# Substitutions in a minibinder against a Geobacter response receiver

The target was a response receiver from Geobacter.

Target sequence: MTQQGAIKTRLILIEDEPGHTRLITKNLMKSADVEILPFDTGRRALEYFEGKTAEDLRQHLVVLDINMPGIDGFEVLKRLKGNEATAAVPVIVFTTTDHPDEIRRCYHEGANLYLVKPMDYTAFQVTIDFLAATLTMMRLP

Starting binder sequence: SDTPLEKEIAKPLEYLDLDELKRHLEKRLRKFKRAKAAGDTLAEIIFGLAFRGAKKAYEKKKAQ

In silico complex, binder last:
Amino acid sequence: MTQQGAIKTRLILIEDEPGHTRLITKNLMKSADVEILPFDTGRRALEYFEGKTAEDLRQHLVVLDINMPGIDGFEVLKRLKGNEATAAVPVIVFTTTDHPDEIRRCYHEGANLYLVKPMDYTAFQVTIDFLAATLTMMRLP
Amino acid sequence: SDTPLEKEIAKPLEYLDLDELKRHLEKRLRKFKRAKAAGDTLAEIIFGLAFRGAKKAYEKKKAQ
Repeated sequence: MTQQGAIKTRLILIEDEPGHTRLITKNLMKSADVEILPFDTGRRALEYFEGKTAEDLRQHLVVLDINMPGIDGFEVLKRLKGNEATAAVPVIVFTTTDHPDEIRRCYHEGANLYLVKPMDYTAFQVTIDFLAATLTMMRLP
Repeated sequence: SDTPLEKEIAKPLEYLDLDELKRHLEKRLRKFKRAKAAGDTLAEIIFGLAFRGAKKAYEKKKAQ
């Protein structure tokens, strides 16, 4: 049984675009003390969660791009939120589209936040910096 | 006060109608309170951001 505070904050990054993975990881690790586990397919990410209890998954955050080949990102979201052990894990959808039907579907399937990836590199980095600041606040007394 | 992240959270929610936003507000507030009561700091912060973003979007939509 994992005690509270025994496991570092762990960010599960489900992202198939290597450039975005590198950018997100590099900028988060500069500003926040988190362990980042990248998965470039939904299947590999879901395998990570197998056998884990809700207690094991405290201090976990999922960042999910719904635009992945292979496994529909909506299916990943549905499986995480439909499983008692993983349903309480916060899920941030971070993806390129702002189409209302996709936003609605993500929230219907249980996404906790939806963020649109900016087209501009500087704005993209600023968004990541805000996420990093949020994670840093968790560590401040 | 509004942080830059809260503004980015609110933008996609502006596509939702008032009934959808009201349900998001209620759900997010409930999750925030549960996480706070449980001492789950990560969930508390994320659900708190979700609540504040939804509240901003709802108030903007209601004022239109």

All structures and binding changes were computed rather than measured, and reflect how a structure prediction model judged each variant's interface.

## Methionine in place of Pro4

Methionine in place of the binder's Pro4 left predicted binding about the same. Both side chains rested against target Phe130 from the binder's first helix. The starting design remained the template, the best design so far.

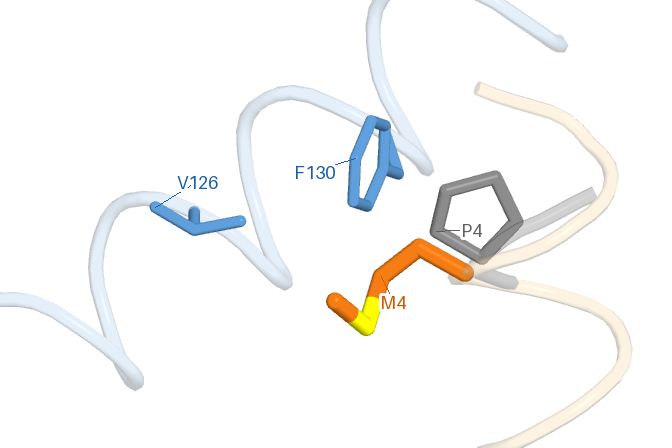
Methionine (orange) in place of Pro4 (gray), with target Val126 and Phe130 in blue. Here and below, any dashes link polar atoms that lie close in one sampled model; only those that persist from model to model count as bonds in the text.

## Leucine in place of Pro4

Leucine in place of Pro4 also had a neutral predicted effect and was not kept. It preserved the contact with target Phe130, while binder Leu5 lost target Leu115. Proline's ring seemed to offer nothing that other nonpolar side chains could not.

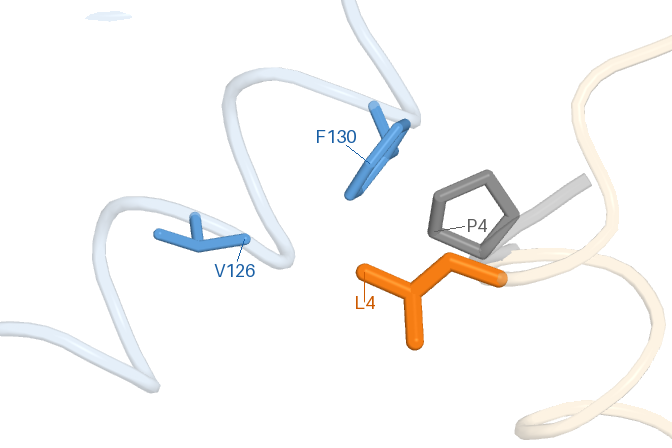
Leucine in place of Pro4, with target Val126 and Phe130.

## Leucine in place of Ile45

With leucine in place of Ile45, in the third helix, predicted binding was much stronger. Isoleucine had touched target Met138, and leucine reached Thr134 as well. Elsewhere, binder Lys31 and Asp40 gained hydrogen bonds to the target backbone at Ala87 and Gln59, respectively. Removing isoleucine's branch near the backbone may have let the helix settle better. This mutant became the template.

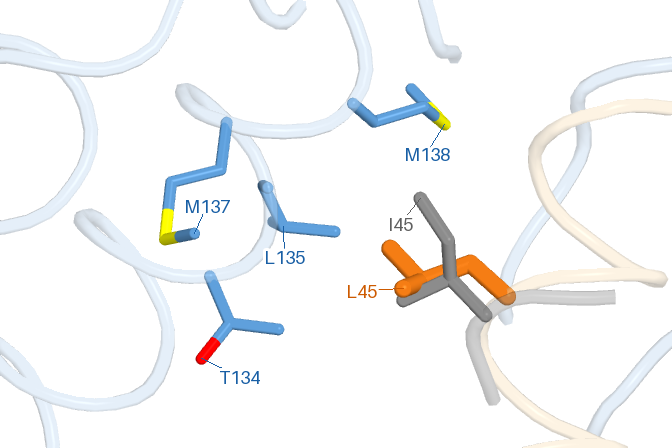
Leucine in place of Ile45, with target Thr134, Leu135, Met137 and Met138.

## Tyrosine in place of Ala43

Tyrosine in place of Ala43 had a strongly negative predicted effect. This third-helix alanine had sat against target Pro90. Tyrosine added contacts with target Ala88 and Val89, including hydrogen bonds to their backbone, but binder Arg28 and Lys31 lost their bonds to target Asn112 and Ala87. The large ring may have disturbed a close fit, and alanine stayed.

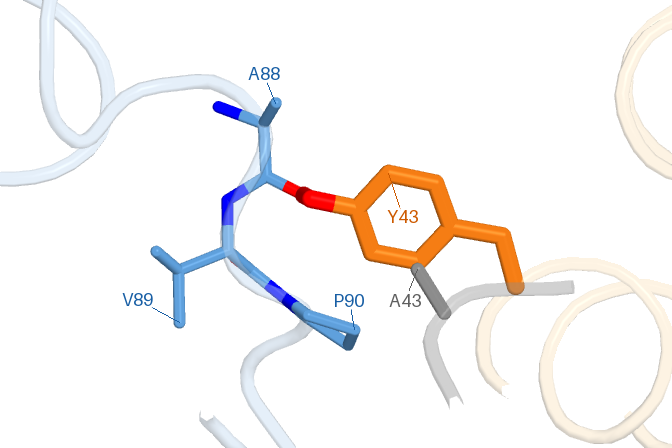
Tyrosine in place of Ala43, with target Ala88, Val89 and Pro90.

## Tryptophan in place of Leu45

Putting tryptophan in place of Leu45 weakened predicted binding. It met the same target residues as leucine, Thr134 and Met138, so the added bulk found no new partner and was perhaps harder to accommodate. The template kept leucine.

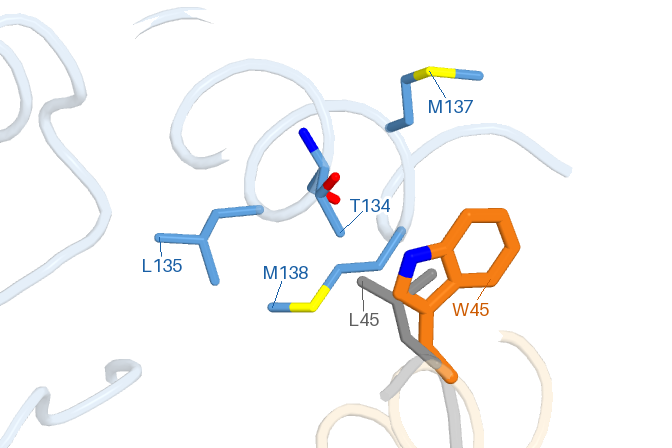
Tryptophan in place of Leu45, with target Thr134, Leu135, Met137 and Met138.

## Aspartate in place of Leu49

The mutant with aspartate in place of Leu49 was predicted to bind far more weakly and was dropped. Leucine, in the third helix, had only grazed target Leu113 and Thr134. The mutant could not be placed reliably on the target, leaving its contacts unknown, but the cost of burying a charge near a largely nonpolar surface was a plausible cause.

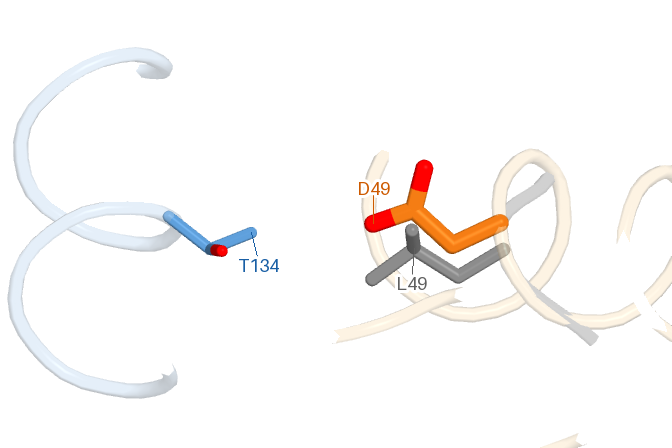
Aspartate in place of Leu49, overlaid on the template's pose, with target Thr134.

## Glycine in place of Leu45

For glycine in place of Leu45, the predicted effect was positive. Glycine gave up target Thr134 and only brushed Met138, yet binder Glu8 and Ile9 gained contacts with target Phe130 and Leu115, respectively. Taken with isoleucine, leucine and tryptophan, this suggested that position 45 mattered more for how it let the binder sit than for its own contacts. Glycine was carried forward.

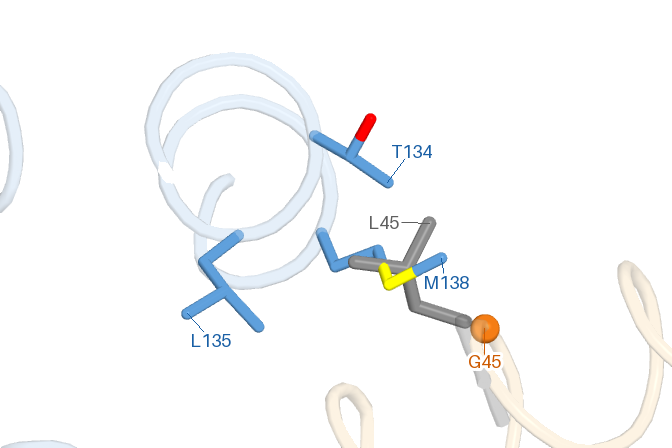
Glycine in place of Leu45, with target Thr134, Leu135 and Met138.

## Methionine in place of Phe47

Methionine in place of Phe47 gave weaker predicted binding. Both third-helix side chains touched target Pro90 and Asn112, but binder Glu8 lost target Phe130, and binder Lys31 lost its bond to target Ala87. A flat, rigid ring probably suited the proline surface better than a flexible chain. Phenylalanine was retained.

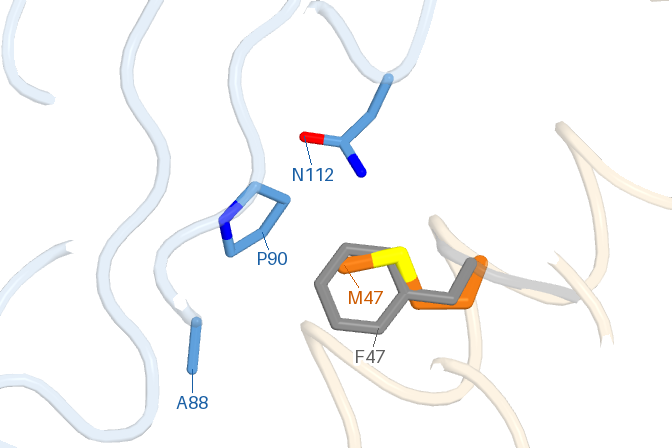
Methionine in place of Phe47, with target Ala88, Pro90 and Asn112.

## Lysine in place of Leu16

Lysine in place of Leu16 made predicted binding much weaker and was discarded. From the loop after the first helix, leucine had lain against target Arg104 and Tyr107. No dependable bound arrangement emerged for the mutant. Lysine likely sacrificed nonpolar packing while bringing a positive charge near the arginine.

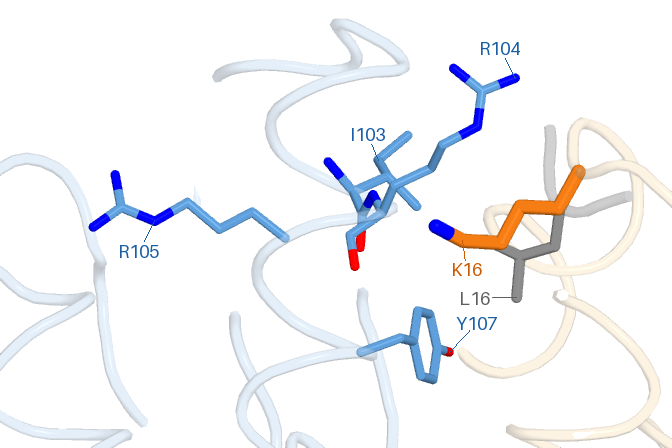
Lysine in place of Leu16, overlaid on the template's pose, with target Ile103, Arg104, Arg105 and Tyr107.

## Phenylalanine in place of Ala43

With phenylalanine in place of Ala43, the predicted effect was strongly negative. The ring kept target Pro90 and added Ala88, but binder Glu8, Leu16 and Arg28 lost contacts with target Phe130, Tyr107 and Ala111, respectively. Because tyrosine had fared similarly, bulk seemed a likelier problem than its hydroxyl group. Alanine again stayed.

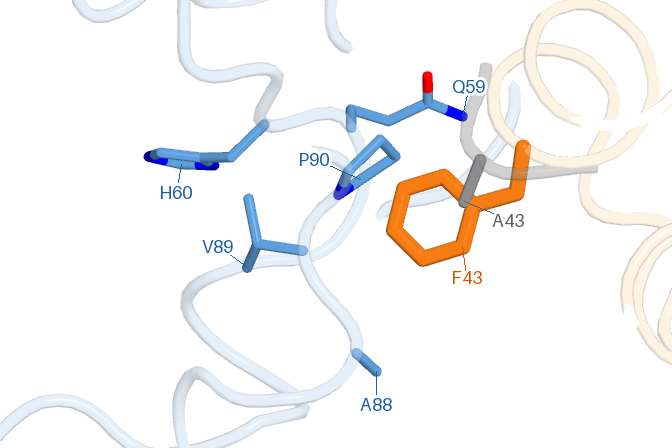
Phenylalanine in place of Ala43, with target Gln59, His60, Ala88, Val89 and Pro90.

## Asparagine in place of Arg28

Asparagine in place of Arg28, in the second helix, strengthened predicted binding. Arginine had hydrogen-bonded to the backbone of target Ala111, whereas asparagine bonded to target Asn112. Binder Glu20 also gained a hydrogen bond to target His108, and binder His24 one to the backbone of target Asn112. The shorter, neutral side chain may have let this helix lie closer. The mutant became the template.

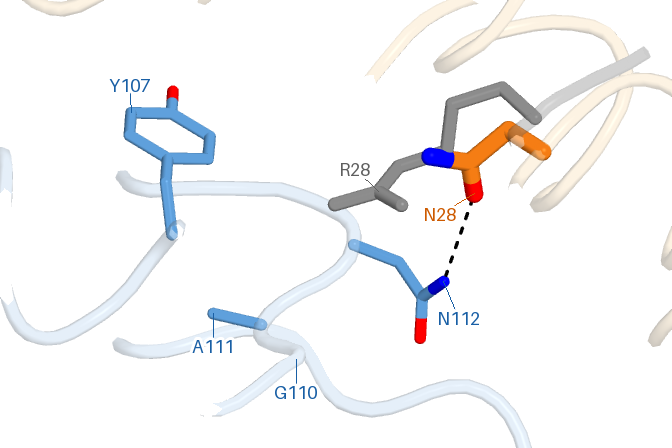
Asparagine in place of Arg28, with target Tyr107, Gly110, Ala111 and Asn112.

## Methionine in place of Glu8

Methionine in place of Glu8 made no clear difference to predicted binding. This first-helix position traded target Phe130 for Thr127, while binder Leu5, Ile46 and Leu49 lost some nonpolar packing. The gain and losses may have balanced, and the template stood.

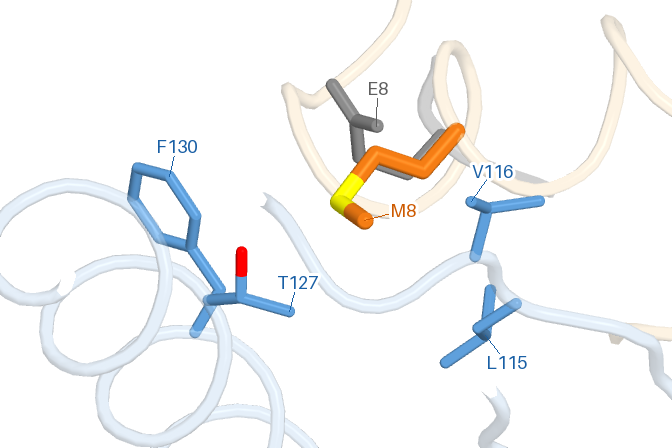
Methionine in place of Glu8, with target Leu115, Val116, Thr127 and Phe130.

## Arginine in place of Leu13

Arginine in place of Leu13 was predicted to be neutral and was not adopted. Leucine, in the first helix, had leaned on target Tyr107. Arginine only skimmed target Tyr107 and Leu113, and binder Glu20 lost its hold on target His108. The contacts did not explain why these losses were tolerated.

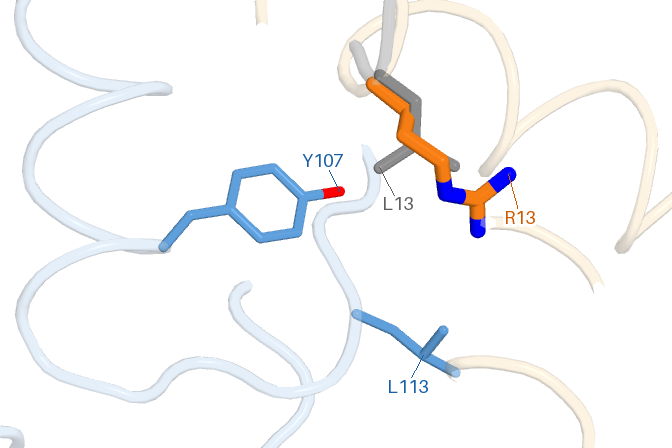
Arginine in place of Leu13, with target Tyr107 and Leu113.

## Aspartate in place of Glu20

With aspartate in place of Glu20, predicted binding held steady. The shorter acid in the second helix lost the salt bridge to target Arg104 but kept the hydrogen bond to target His108, suggesting that the bridge contributed little. Glutamate remained.

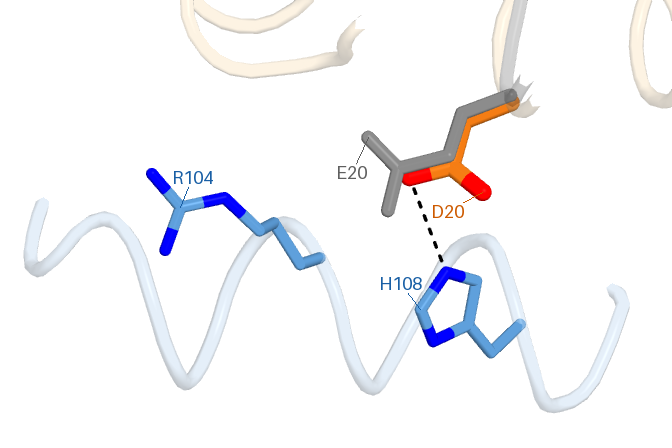
Aspartate in place of Glu20, with target Arg104 and His108.

## Tryptophan in place of Ile46

Tryptophan in place of Ile46 had no appreciable predicted effect. From the third helix, isoleucine had touched target Pro90, Leu113 and Met138. Tryptophan also reached Leu61, Ile92, Leu131, Thr134 and Leu135. The cost of fitting the ring may have offset the wider coverage, and isoleucine stayed.

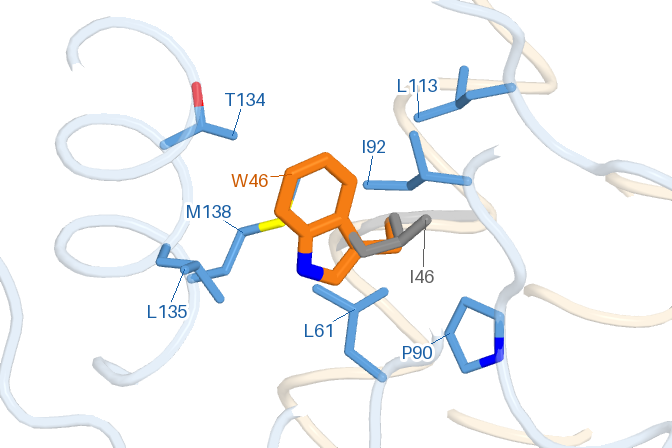
Tryptophan in place of Ile46, with target Leu61, Pro90, Ile92, Leu113, Thr134, Leu135 and Met138.

## Aspartate in place of His24

Aspartate in place of His24 left predicted binding essentially unchanged and was not kept. This second-helix position still met target Tyr107 but lost its packing and backbone hydrogen bond with target Asn112, so those interactions appeared dispensable.

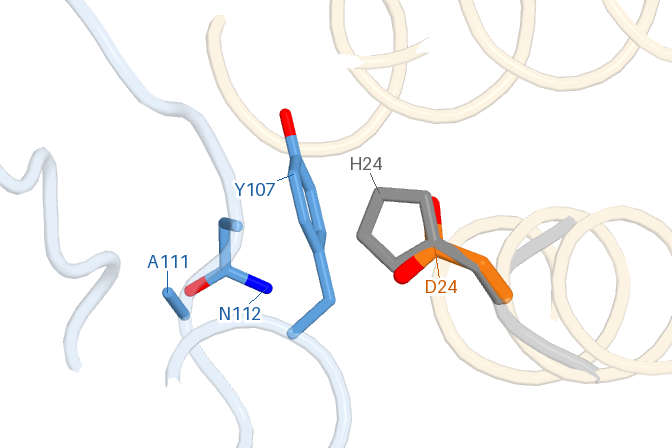
Aspartate in place of His24, with target Tyr107, Ala111 and Asn112.

## The resulting design and what the predictions favored

The best design carried asparagine in place of Arg28 and glycine in place of Ile45. Its interface was modelled with confidence, and its predicted binding was far stronger than that of the starting design.

Final binder sequence: SDTPLEKEIAKPLEYLDLDELKRHLEKNLRKFKRAKAAGDTLAEGIFGLAFRGAKKAYEKKKAQ

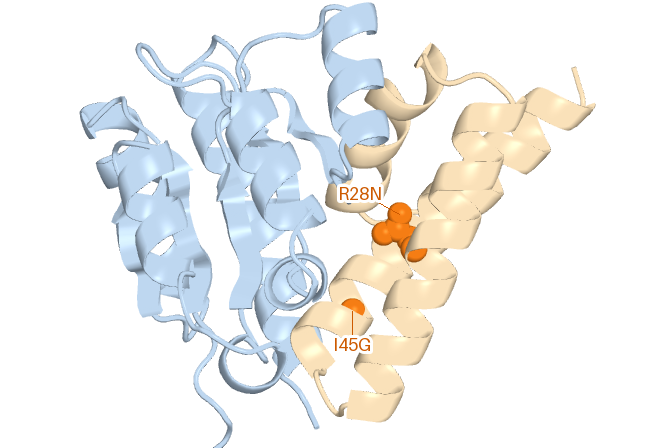
The final complex, with the target pale blue, the binder pale orange and the substituted positions as orange spheres.

The predictions favored a binder that met this target's nonpolar surfaces with nonpolar side chains: Leu16 against target Arg104 and Tyr107, aromatic Phe47 against target Pro90, and Leu49 against target Leu113 and Met138. Around these, they favored small residues, with alanine at binder position 43, glycine at 45, and a short hydrogen-bonding asparagine at 28 facing target Asn112. Binder positions 4, 8, 13, 20, 24 and 46 tolerated the substitutions tried without benefiting.

The substitutions most worth avoiding were lysine at 16, aspartate at 49 and aromatic rings at 43, followed by tryptophan at 45 and methionine at 47. A side chain that touched more of the target did not reliably strengthen predicted binding, and the fit of the whole binder appeared to matter more.